Scientist: This site asks a binder to cover exposed leucine, methionine and alanine side chains while satisfying the acidic groups beside them. It is a mostly helical patch on the bifunctional precorrin-2 dehydrogenase/sirohydrochlorin ferrochelatase of Peptostreptococcus porci.

The target sequence is: MFFPMMIDIEQMKVLIVGGGKIAYRKYNNVAMYANNITIVAKSFNESFLKEEFLKDNTDVKLLEKGFELSDLDGYDMVYAATDDRALNMAISEHCHSKKILVNSVDNHENSSFINMG

The starting binder, a nanobody, is: QVQLQESGGGLVQPGGSLRLSCAASGTISGLKSVGWYRQAPGKERELVASILRSGRLIYAESVEGRFTISRDNVKNTLYLQMNSLKPEDTAMYYCRDYDTDSWGQGTQVTVSS

A model of the two together, with the target as the first chain:
Amino acid sequence: MFFPMMIDIEQMKVLIVGGGKIAYRKYNNVAMYANNITIVAKSFNESFLKEEFLKDNTDVKLLEKGFELSDLDGYDMVYAATDDRALNMAISEHCHSKKILVNSVDNHENSSFINMG
Amino acid sequence: QVQLQESGGGLVQPGGSLRLSCAASGTISGLKSVGWYRQAPGKERELVASILRSGRLIYAESVEGRFTISRDNVKNTLYLQMNSLKPEDTAMYYCRDYDTDSWGQGTQVTVSS
Repeated sequence: MFFPMMIDIEQMKVLIVGGGKIAYRKYNNVAMYANNITIVAKSFNESFLKEEFLKDNTDVKLLEKGFELSDLDGYDMVYAATDDRALNMAISEHCHSKKILVNSVDNHENSSFINMG
Repeated sequence: QVQLQESGGGLVQPGGSLRLSCAASGTISGLKSVGWYRQAPGKERELVASILRSGRLIYAESVEGRFTISRDNVKNTLYLQMNSLKPEDTAMYYCRDYDTDSWGQGTQVTVSS
């Protein structure tokens, strides 16, 4: 059951898994509140590669690599934002087992937190 | 690292059955979160079935009721039992280990015209 609260995520280590339109939207939303964001994907949507984005978002870390579940370790908050729902569920299960906060973009039932509004 | 090798593909008539196997090596902790994907010519690779570390089963709607995923951690082998096969099931079938993002080379399944 979700409990509404305001949490300060400025110092949290945030990982976004995925490089498509959904991941881009999640980044722009969370970047207003968090300073330590990494995004991992095999490839990134062109929106991430535009000069204007890169100029305005100098602190984000973009990792172009294959994703392994061990990549989740050490993060405080994870967005499972790939287009593969089985992968998103595997990410969510790993995060739950490690008590890492997880938002699965395709199913709130697999999430330990949701973003309001 | 996990190494994956698929087998059991072949040519079968519509309505027939095949059992795919995926032998895993290189890991001592057994199979945890694993799945089957398929790719038909000219199409994107799609999920077929997964079994997660928790035992949760995920099936594509197009195969639910016809395909059964299972794993045997004594043999470190993932299986896909495919029944009531249709021409649209024709594809290269791949197994995947989610923990390491490892893929097999694939096994071809062809349901005869």

Colleague: The structures, and whether each mutation strengthens, weakens or preserves binding, are computed rather than measured. Numbering runs sequentially along each chain, with no antibody scheme. Each variant is compared with the parent sequence, the best design up to that point.

Scientist: Leu52, in the binder's CDR2 loop, rests against target Met89 and Glu93. Is the Leu52His variant a stronger or weaker binder than the parent sequence?

Colleague: Much weaker, by prediction, so leucine stays. No reliable bound arrangement emerges, which leaves the new contacts unknown. A polar imidazole is probably a poor partner for methionine and the hydrocarbon stem of glutamate.

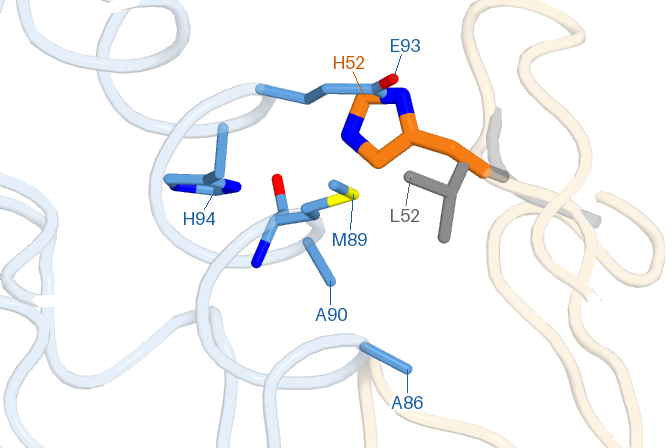
Leu52His overlaid on the parent's pose near target Ala86, Met89, Ala90, Glu93 and His94, with the old side chain gray, the new one orange and target residues blue. Throughout, dashed lines are the polar contacts of just the one model drawn; the discussion ignores those that don't recur across predictions.

Scientist: Arg56 in CDR2 lies against target Met89 and hydrogen-bonds to Asn110. How does Arg56Asn affect affinity?

Colleague: Predicted affinity falls sharply, and the binder's placement is uncertain. In this parent, the shorter asparagine may be unable to make up for the contacts arginine reaches.

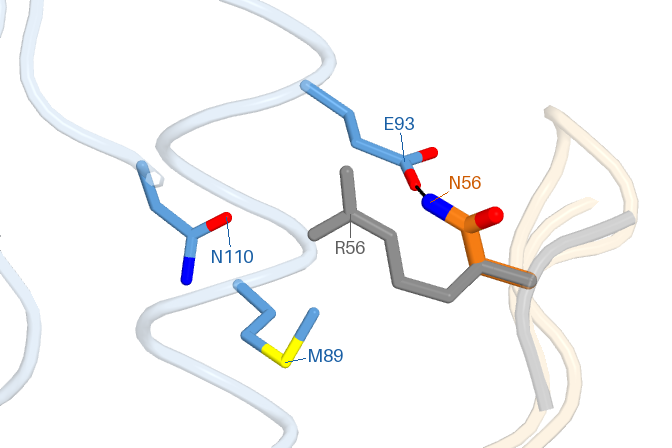
Arg56Asn with target Met89, Glu93 and Asn110.

Scientist: Also in CDR2, Ser50 grazes target Ala86 and Arg53 grazes Glu93. If both change along with Arg56, would you call Ser50Phe/Arg53Leu/Arg56Lys stronger or weaker?

Colleague: Far weaker in the calculations, with no dependable complex to inspect. Crowding at position 50 or the loss of either arginine could contribute, but their effects can't be separated.

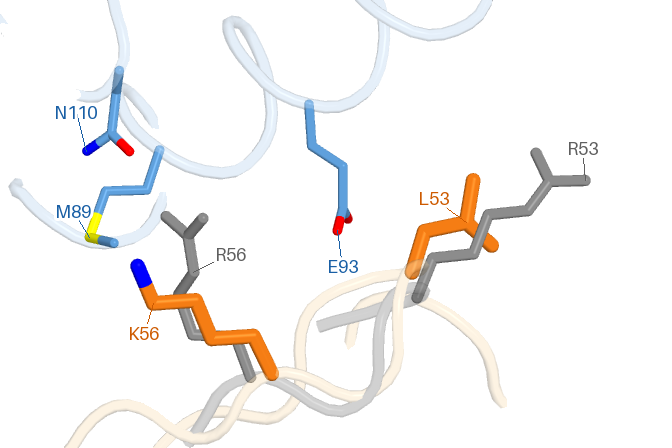
Arg56Lys and Arg53Leu with target Met89, Glu93 and Asn110.

Scientist: Ile58 in CDR2 touches target Ala86 and Met89. Does Ile58Phe bind more or less tightly?

Colleague: Less tightly, as modelled. Phenylalanine meets the same two residues, so the contacts don't explain the loss. A flat ring may simply fit less well.

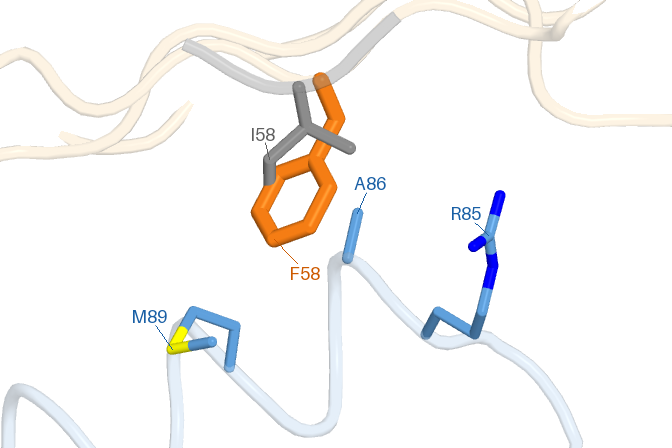
Ile58Phe beside target Arg85, Ala86 and Met89.

Scientist: Ser54 in CDR2 hydrogen-bonds to target Glu93 through both backbone and side chain. What does Ser54Asp do to affinity?

Colleague: Computed affinity drops steeply, and no convincing pose remains. Replacing a hydroxyl donor with a carboxylate probably sets one negative charge against another.

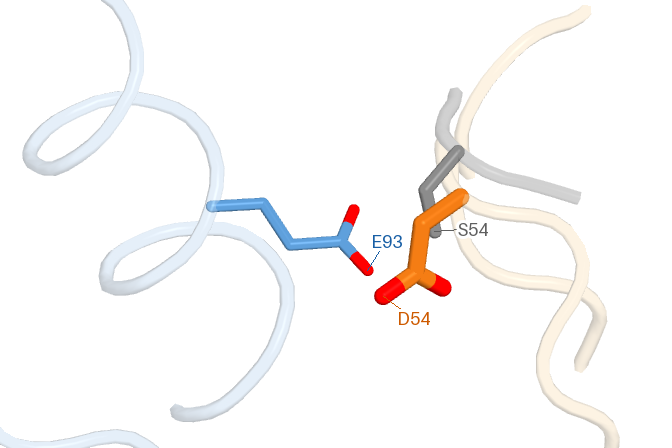
Ser54Asp beside target Glu93.

Scientist: In CDR3, Asp99 leans on target Leu69, and their backbones share a hydrogen bond. Would Asp99His be stronger or weaker?

Colleague: Much weaker is the prediction, with the geometry unresolved. Histidine could offer the same backbone bond, so the cause may be side-chain shape or the lost charge.

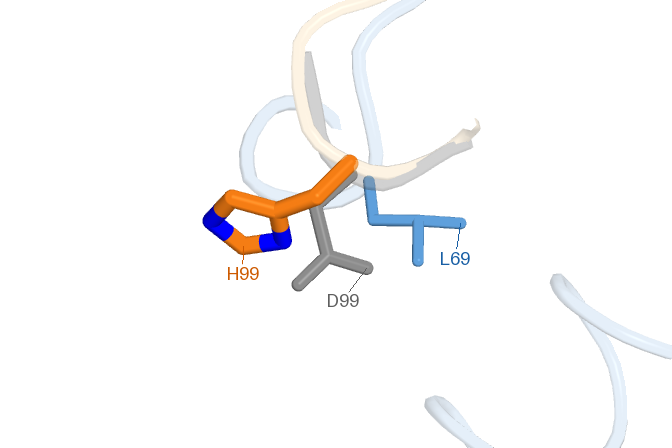
Asp99His beside target Leu69.

Scientist: Return to binder Arg56 and its contacts with target Met89 and Asn110. Is Arg56Phe stronger or weaker than the parent sequence?

Colleague: It is predicted to be far weaker, and it can't be placed reliably. The ring might suit methionine, but it gives up side-chain hydrogen bonding, which may matter here.

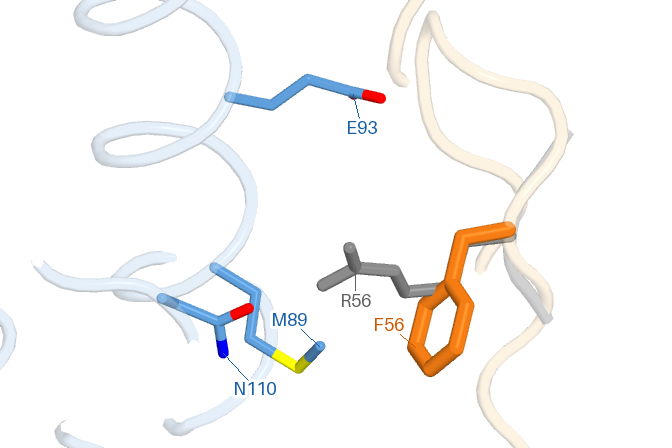
Arg56Phe with target Met89, Glu93 and Asn110.

Scientist: Arg96 in CDR3 forms a salt bridge with target Asp84, while binder Ser54 and Arg56 bond to target Glu93 and Asn110. How do you evaluate Ser54Arg/Arg56Trp/Arg96Tyr?

Colleague: Expected affinity decreases greatly, without a trustworthy structure. Several polar pairings are presumably disturbed together, so no single mutation takes the blame.

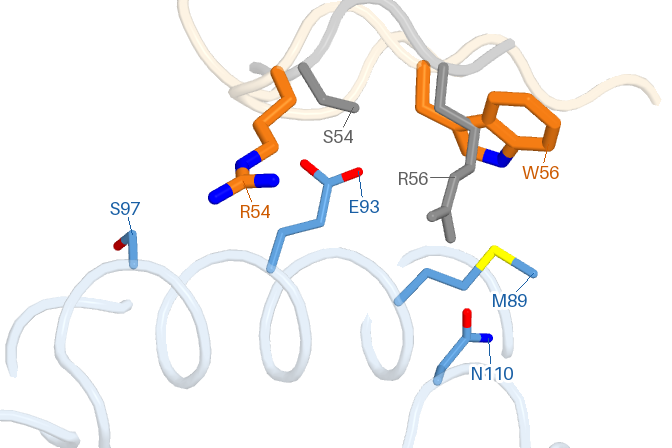
Arg56Trp and Ser54Arg overlaid on the parent's pose near target Met89, Glu93, Ser97 and Asn110.

Scientist: Thr100 in CDR3 only brushes target Glu68. Would you call Thr100Asn stronger or weaker?

Colleague: Far weaker, computationally, with no clear binding mode. So faint a contact doesn't account for that. Perhaps threonine's branched side chain helps shape the loop.

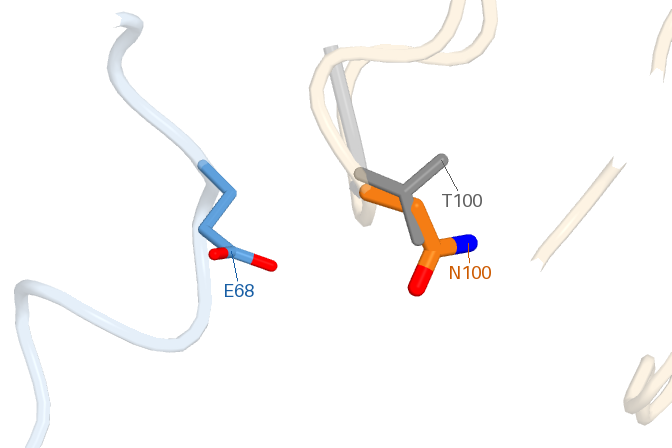
Thr100Asn beside target Glu68.

Scientist: Arg56Thr puts a small hydroxyl-bearing residue where arginine reaches target Met89 and Asn110. Is that variant stronger or weaker?

Colleague: Much weaker, according to the prediction, and its contacts are uncertain. Threonine may be too short to find a partner, suggesting that polarity alone isn't enough.

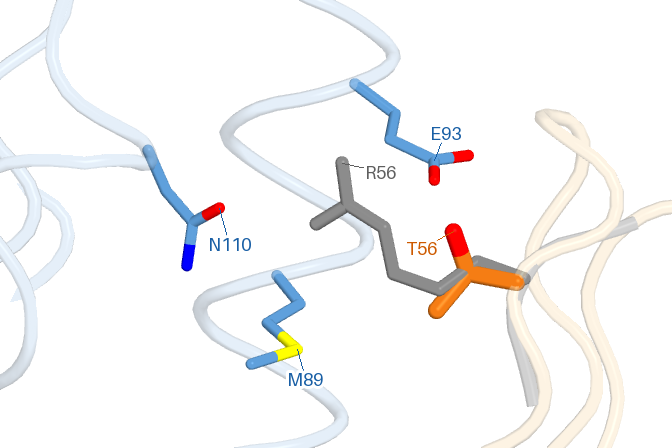
Arg56Thr overlaid on the parent's pose near target Met89, Glu93 and Asn110.

Scientist: Binder Arg53 has only glancing contact with target Glu93. What is the effect of Arg53Tyr?

Colleague: Modelled affinity decreases. Tyrosine skims that glutamate just as lightly, so contacts give no explanation. Arginine's charge might supply longer-range attraction.

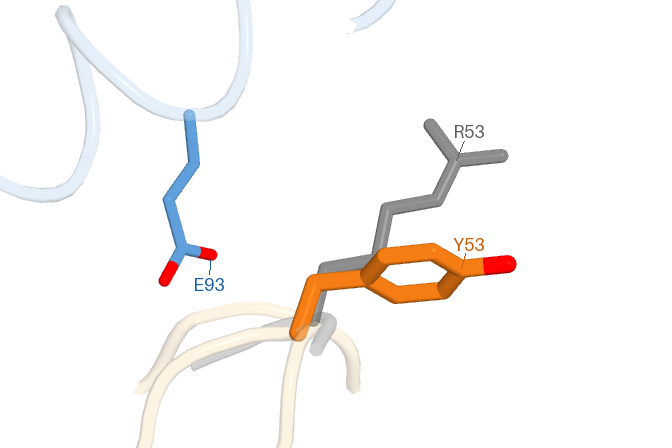
Arg53Tyr beside target Glu93.

Scientist: Tyr98 in CDR3 covers target Leu87 and Ala90. Would Tyr98Lys give a stronger or weaker binder?

Colleague: A far weaker one is expected, and no credible pose appears. A flexible, charged lysine is probably a poor substitute for a broad ring on this nonpolar surface.

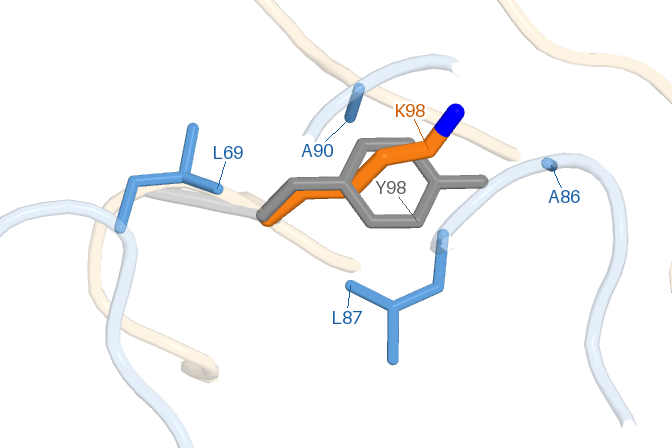
Tyr98Lys overlaid on the parent's pose near target Leu69, Ala86, Leu87 and Ala90.

Scientist: Tyr98Leu/Asp99Ile/Thr100Lys replaces that ring and the neighbors that meet target Leu69 and Glu68. Is it stronger or weaker than the parent sequence?

Colleague: Predicted binding is much weaker, with no settled arrangement. Each position has already proved sensitive to a different substitution, so any of them could contribute.

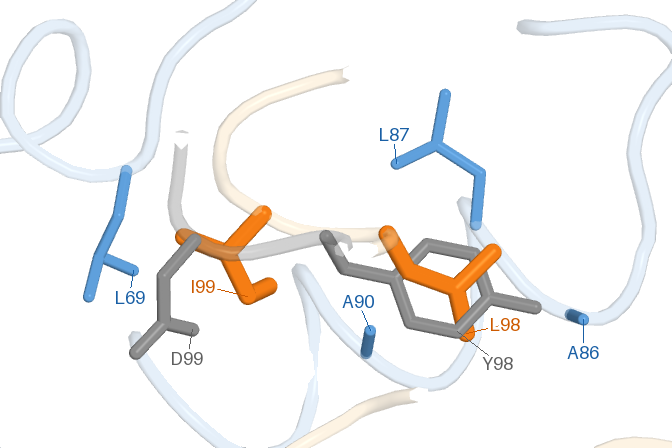
Tyr98Leu and Asp99Ile with target Leu69, Ala86, Leu87 and Ala90.

Scientist: Ser33 in CDR1 just reaches target Ala90. Binder Ile58 meets target Ala86 and Met89, and binder Asp99 meets target Leu69. How does Ser33Ala/Ile58Leu/Asp99Arg affect affinity?

Colleague: Computed affinity falls a long way, leaving the interface undefined. Charge reversal at position 99 is one possible cause, though it isn't isolated. The starting design remains the parent sequence.

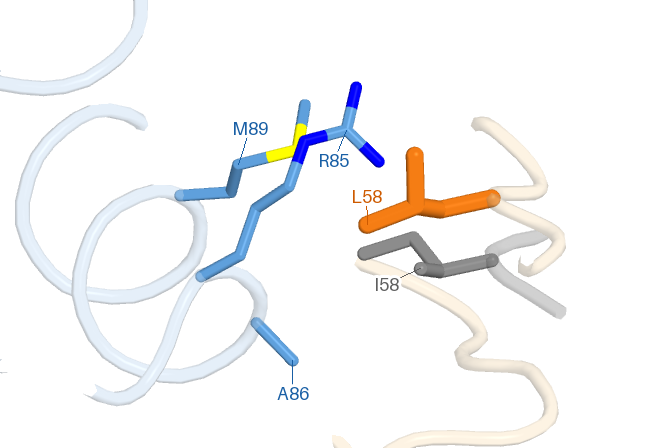
Ile58Leu with target Arg85, Ala86 and Met89.

Scientist: Asp99Glu lengthens the binder's acidic side chain next to target Leu69. Would you call the result stronger or weaker?

Colleague: Stronger, by prediction, and it becomes the parent sequence. Glutamate keeps both the backbone bond and the packing with Leu69, so the contacts don't reveal why. Its extra methylene may position the retained charge more comfortably.

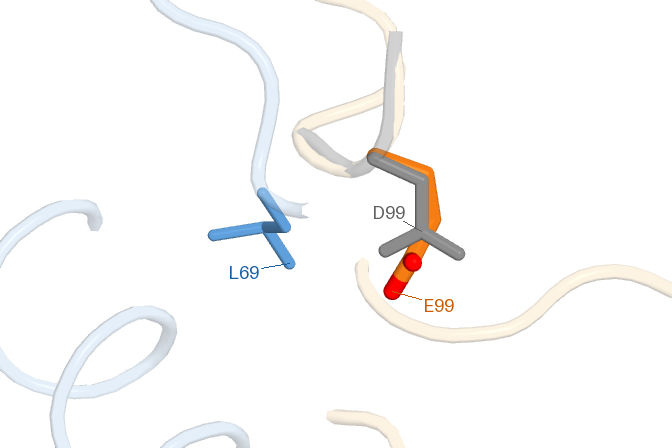
Asp99Glu beside target Leu69.

Scientist: In this parent, binder Leu52 touches target Met89, Ala90 and Glu93. Is Leu52Val stronger or weaker?

Colleague: Weaker in the model, so it isn't kept. Valine touches the same residues. Elsewhere, binder Arg53 gains hydrogen bonds to target Glu93 and Ser97, and binder Asp101 settles against target Phe67. However, binder Leu47 and Tyr98 lose contact with target Arg85 and Ala86, respectively. The smaller side chain may fill the space less well and shift the interface.

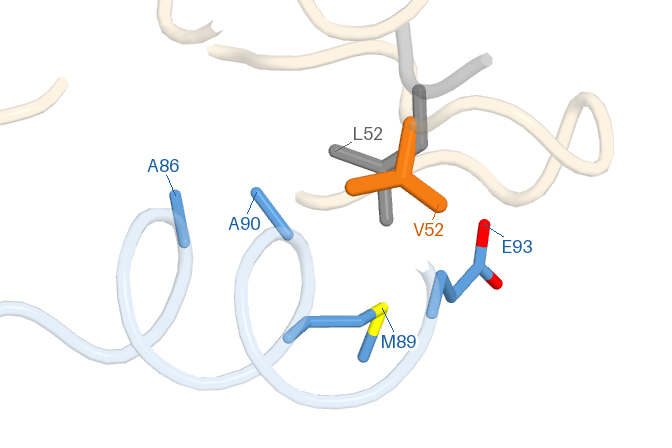
Leu52Val with target Ala86, Met89, Ala90 and Glu93.

Scientist: What happens to affinity if that same leucine, against target Met89, Ala90 and Glu93, undergoes Leu52Phe?

Colleague: Predicted affinity increases, and the mutation joins Asp99Glu in the parent sequence. The ring keeps those contacts and extends to target Ala86. Binder Arg53 now lies against target Glu93 and Ser97, although binder Tyr37 and Ile58 lose their packing with target Asp84 and Ala86, respectively. Taken with histidine and valine, this suggests that the spot favors both bulk and nonpolar character.

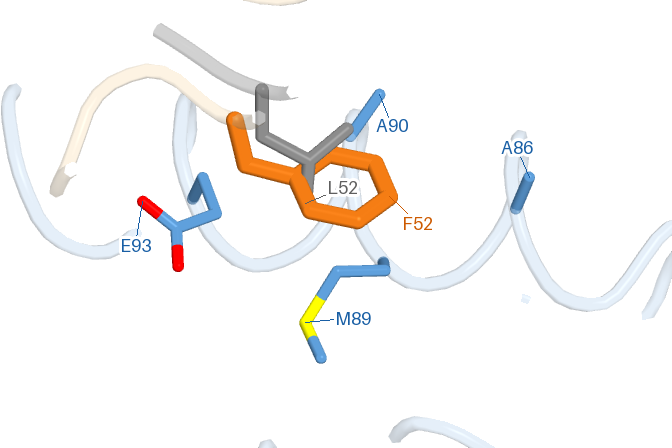
Leu52Phe with target Ala86, Met89, Ala90 and Glu93.

Scientist: Binder Ser54 still holds target Glu93 by backbone and side chain. Would Ser54Gly be stronger or weaker?

Colleague: Weaker, as computed, so serine stays. Only the backbone bond survives. The missing hydroxyl is the likely cost, perhaps along with a more flexible loop.

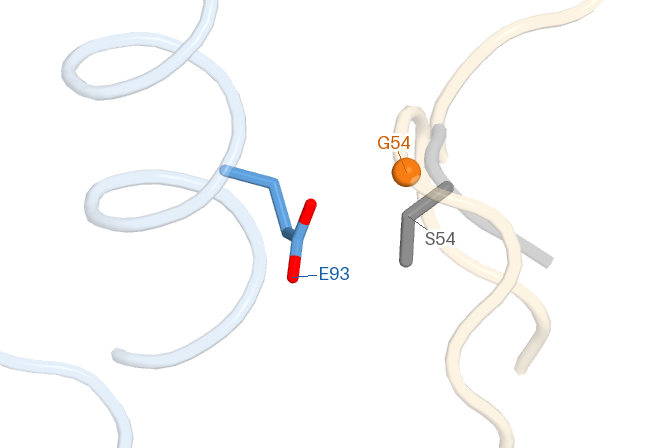
Ser54Gly beside target Glu93.

Scientist: Binder Ser50 and Asp101 lightly touch target Ala86 and Phe67, respectively, while binder Arg56 still meets target Met89 and Asn110. Is Ser50Ala/Arg56Asn/Asp101Gly stronger or weaker than the parent sequence?

Colleague: Stronger in the prediction, and all three mutations are kept. Ala50 and CDR3's Gly101 remain marginal contacts, while Asn56 trades arginine's partners for a hydrogen bond to target Glu93. Binder Tyr37 regains its packing with target Asp84, and binder Arg53 loses its packing with target Ser97. Arg56Asn alone fares very badly in the starting design, so its effect appears to depend on the accompanying or earlier mutations. None of the three can take sole credit.

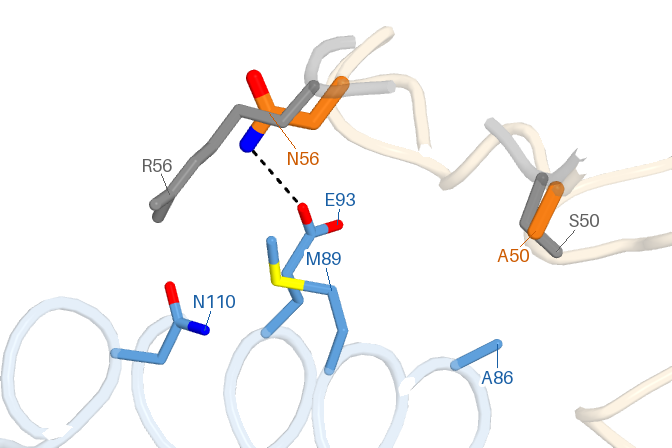
Arg56Asn and Ser50Ala with target Ala86, Met89, Glu93 and Asn110.

Scientist: Which design is best overall?

Colleague: The one carrying Ser50Ala/Leu52Phe/Arg56Asn/Asp99Glu/Asp101Gly. Its predicted binding is far better than the starting design's, and its interface is modelled with confidence.

Its sequence is: QVQLQESGGGLVQPGGSLRLSCAASGTISGLKSVGWYRQAPGKERELVAAIFRSGNLIYAESVEGRFTISRDNVKNTLYLQMNSLKPEDTAMYYCRDYETGSWGQGTQVTVSS

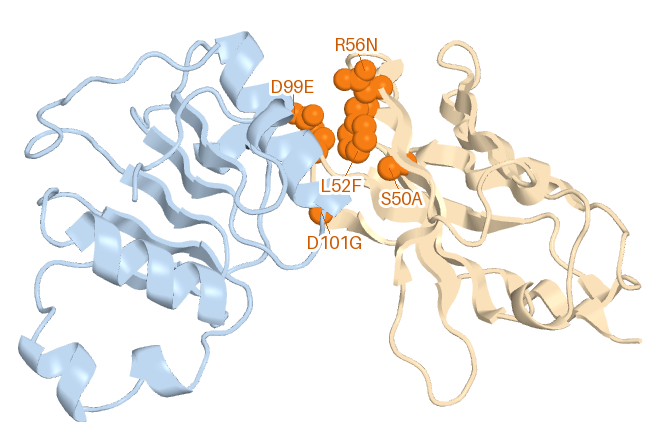
The final complex, with the target pale blue, the binder pale orange and side chains that differ from the start as orange spheres.

Scientist: What does this target want from a binder?

Colleague: The predictions favor aromatic cover for its nonpolar patch: binder Phe52 over target Ala86, Met89, Ala90 and Glu93, and binder Tyr98 over target Ala86, Leu87 and Ala90. They also favor polar partners for its acids. Binder Ser54 and, in this combination, Asn56 donate hydrogen bonds to target Glu93, while binder Arg96 and framework Tyr37 engage target Asp84. Glutamate is preferred at binder position 99, whose backbone pairs with target Leu69.

In support, binder Arg53 bonds to target Ser97, the backbone of binder Tyr59 bonds to target Arg85, and framework Leu47 rests on target Arg85 and Ala86. The roles of Tyr37, Leu47, Tyr59 and Arg96 come from modelled contacts, since no variant changes them alone.

The predictions argue against histidine or a smaller side chain at binder position 52, an acid or glycine at 54, phenylalanine or threonine at 56, lysine at 98 and histidine at 99. They also discourage rings at 53 and 58, and assuming that a residue like Thr100 is free to change because it hardly meets the target.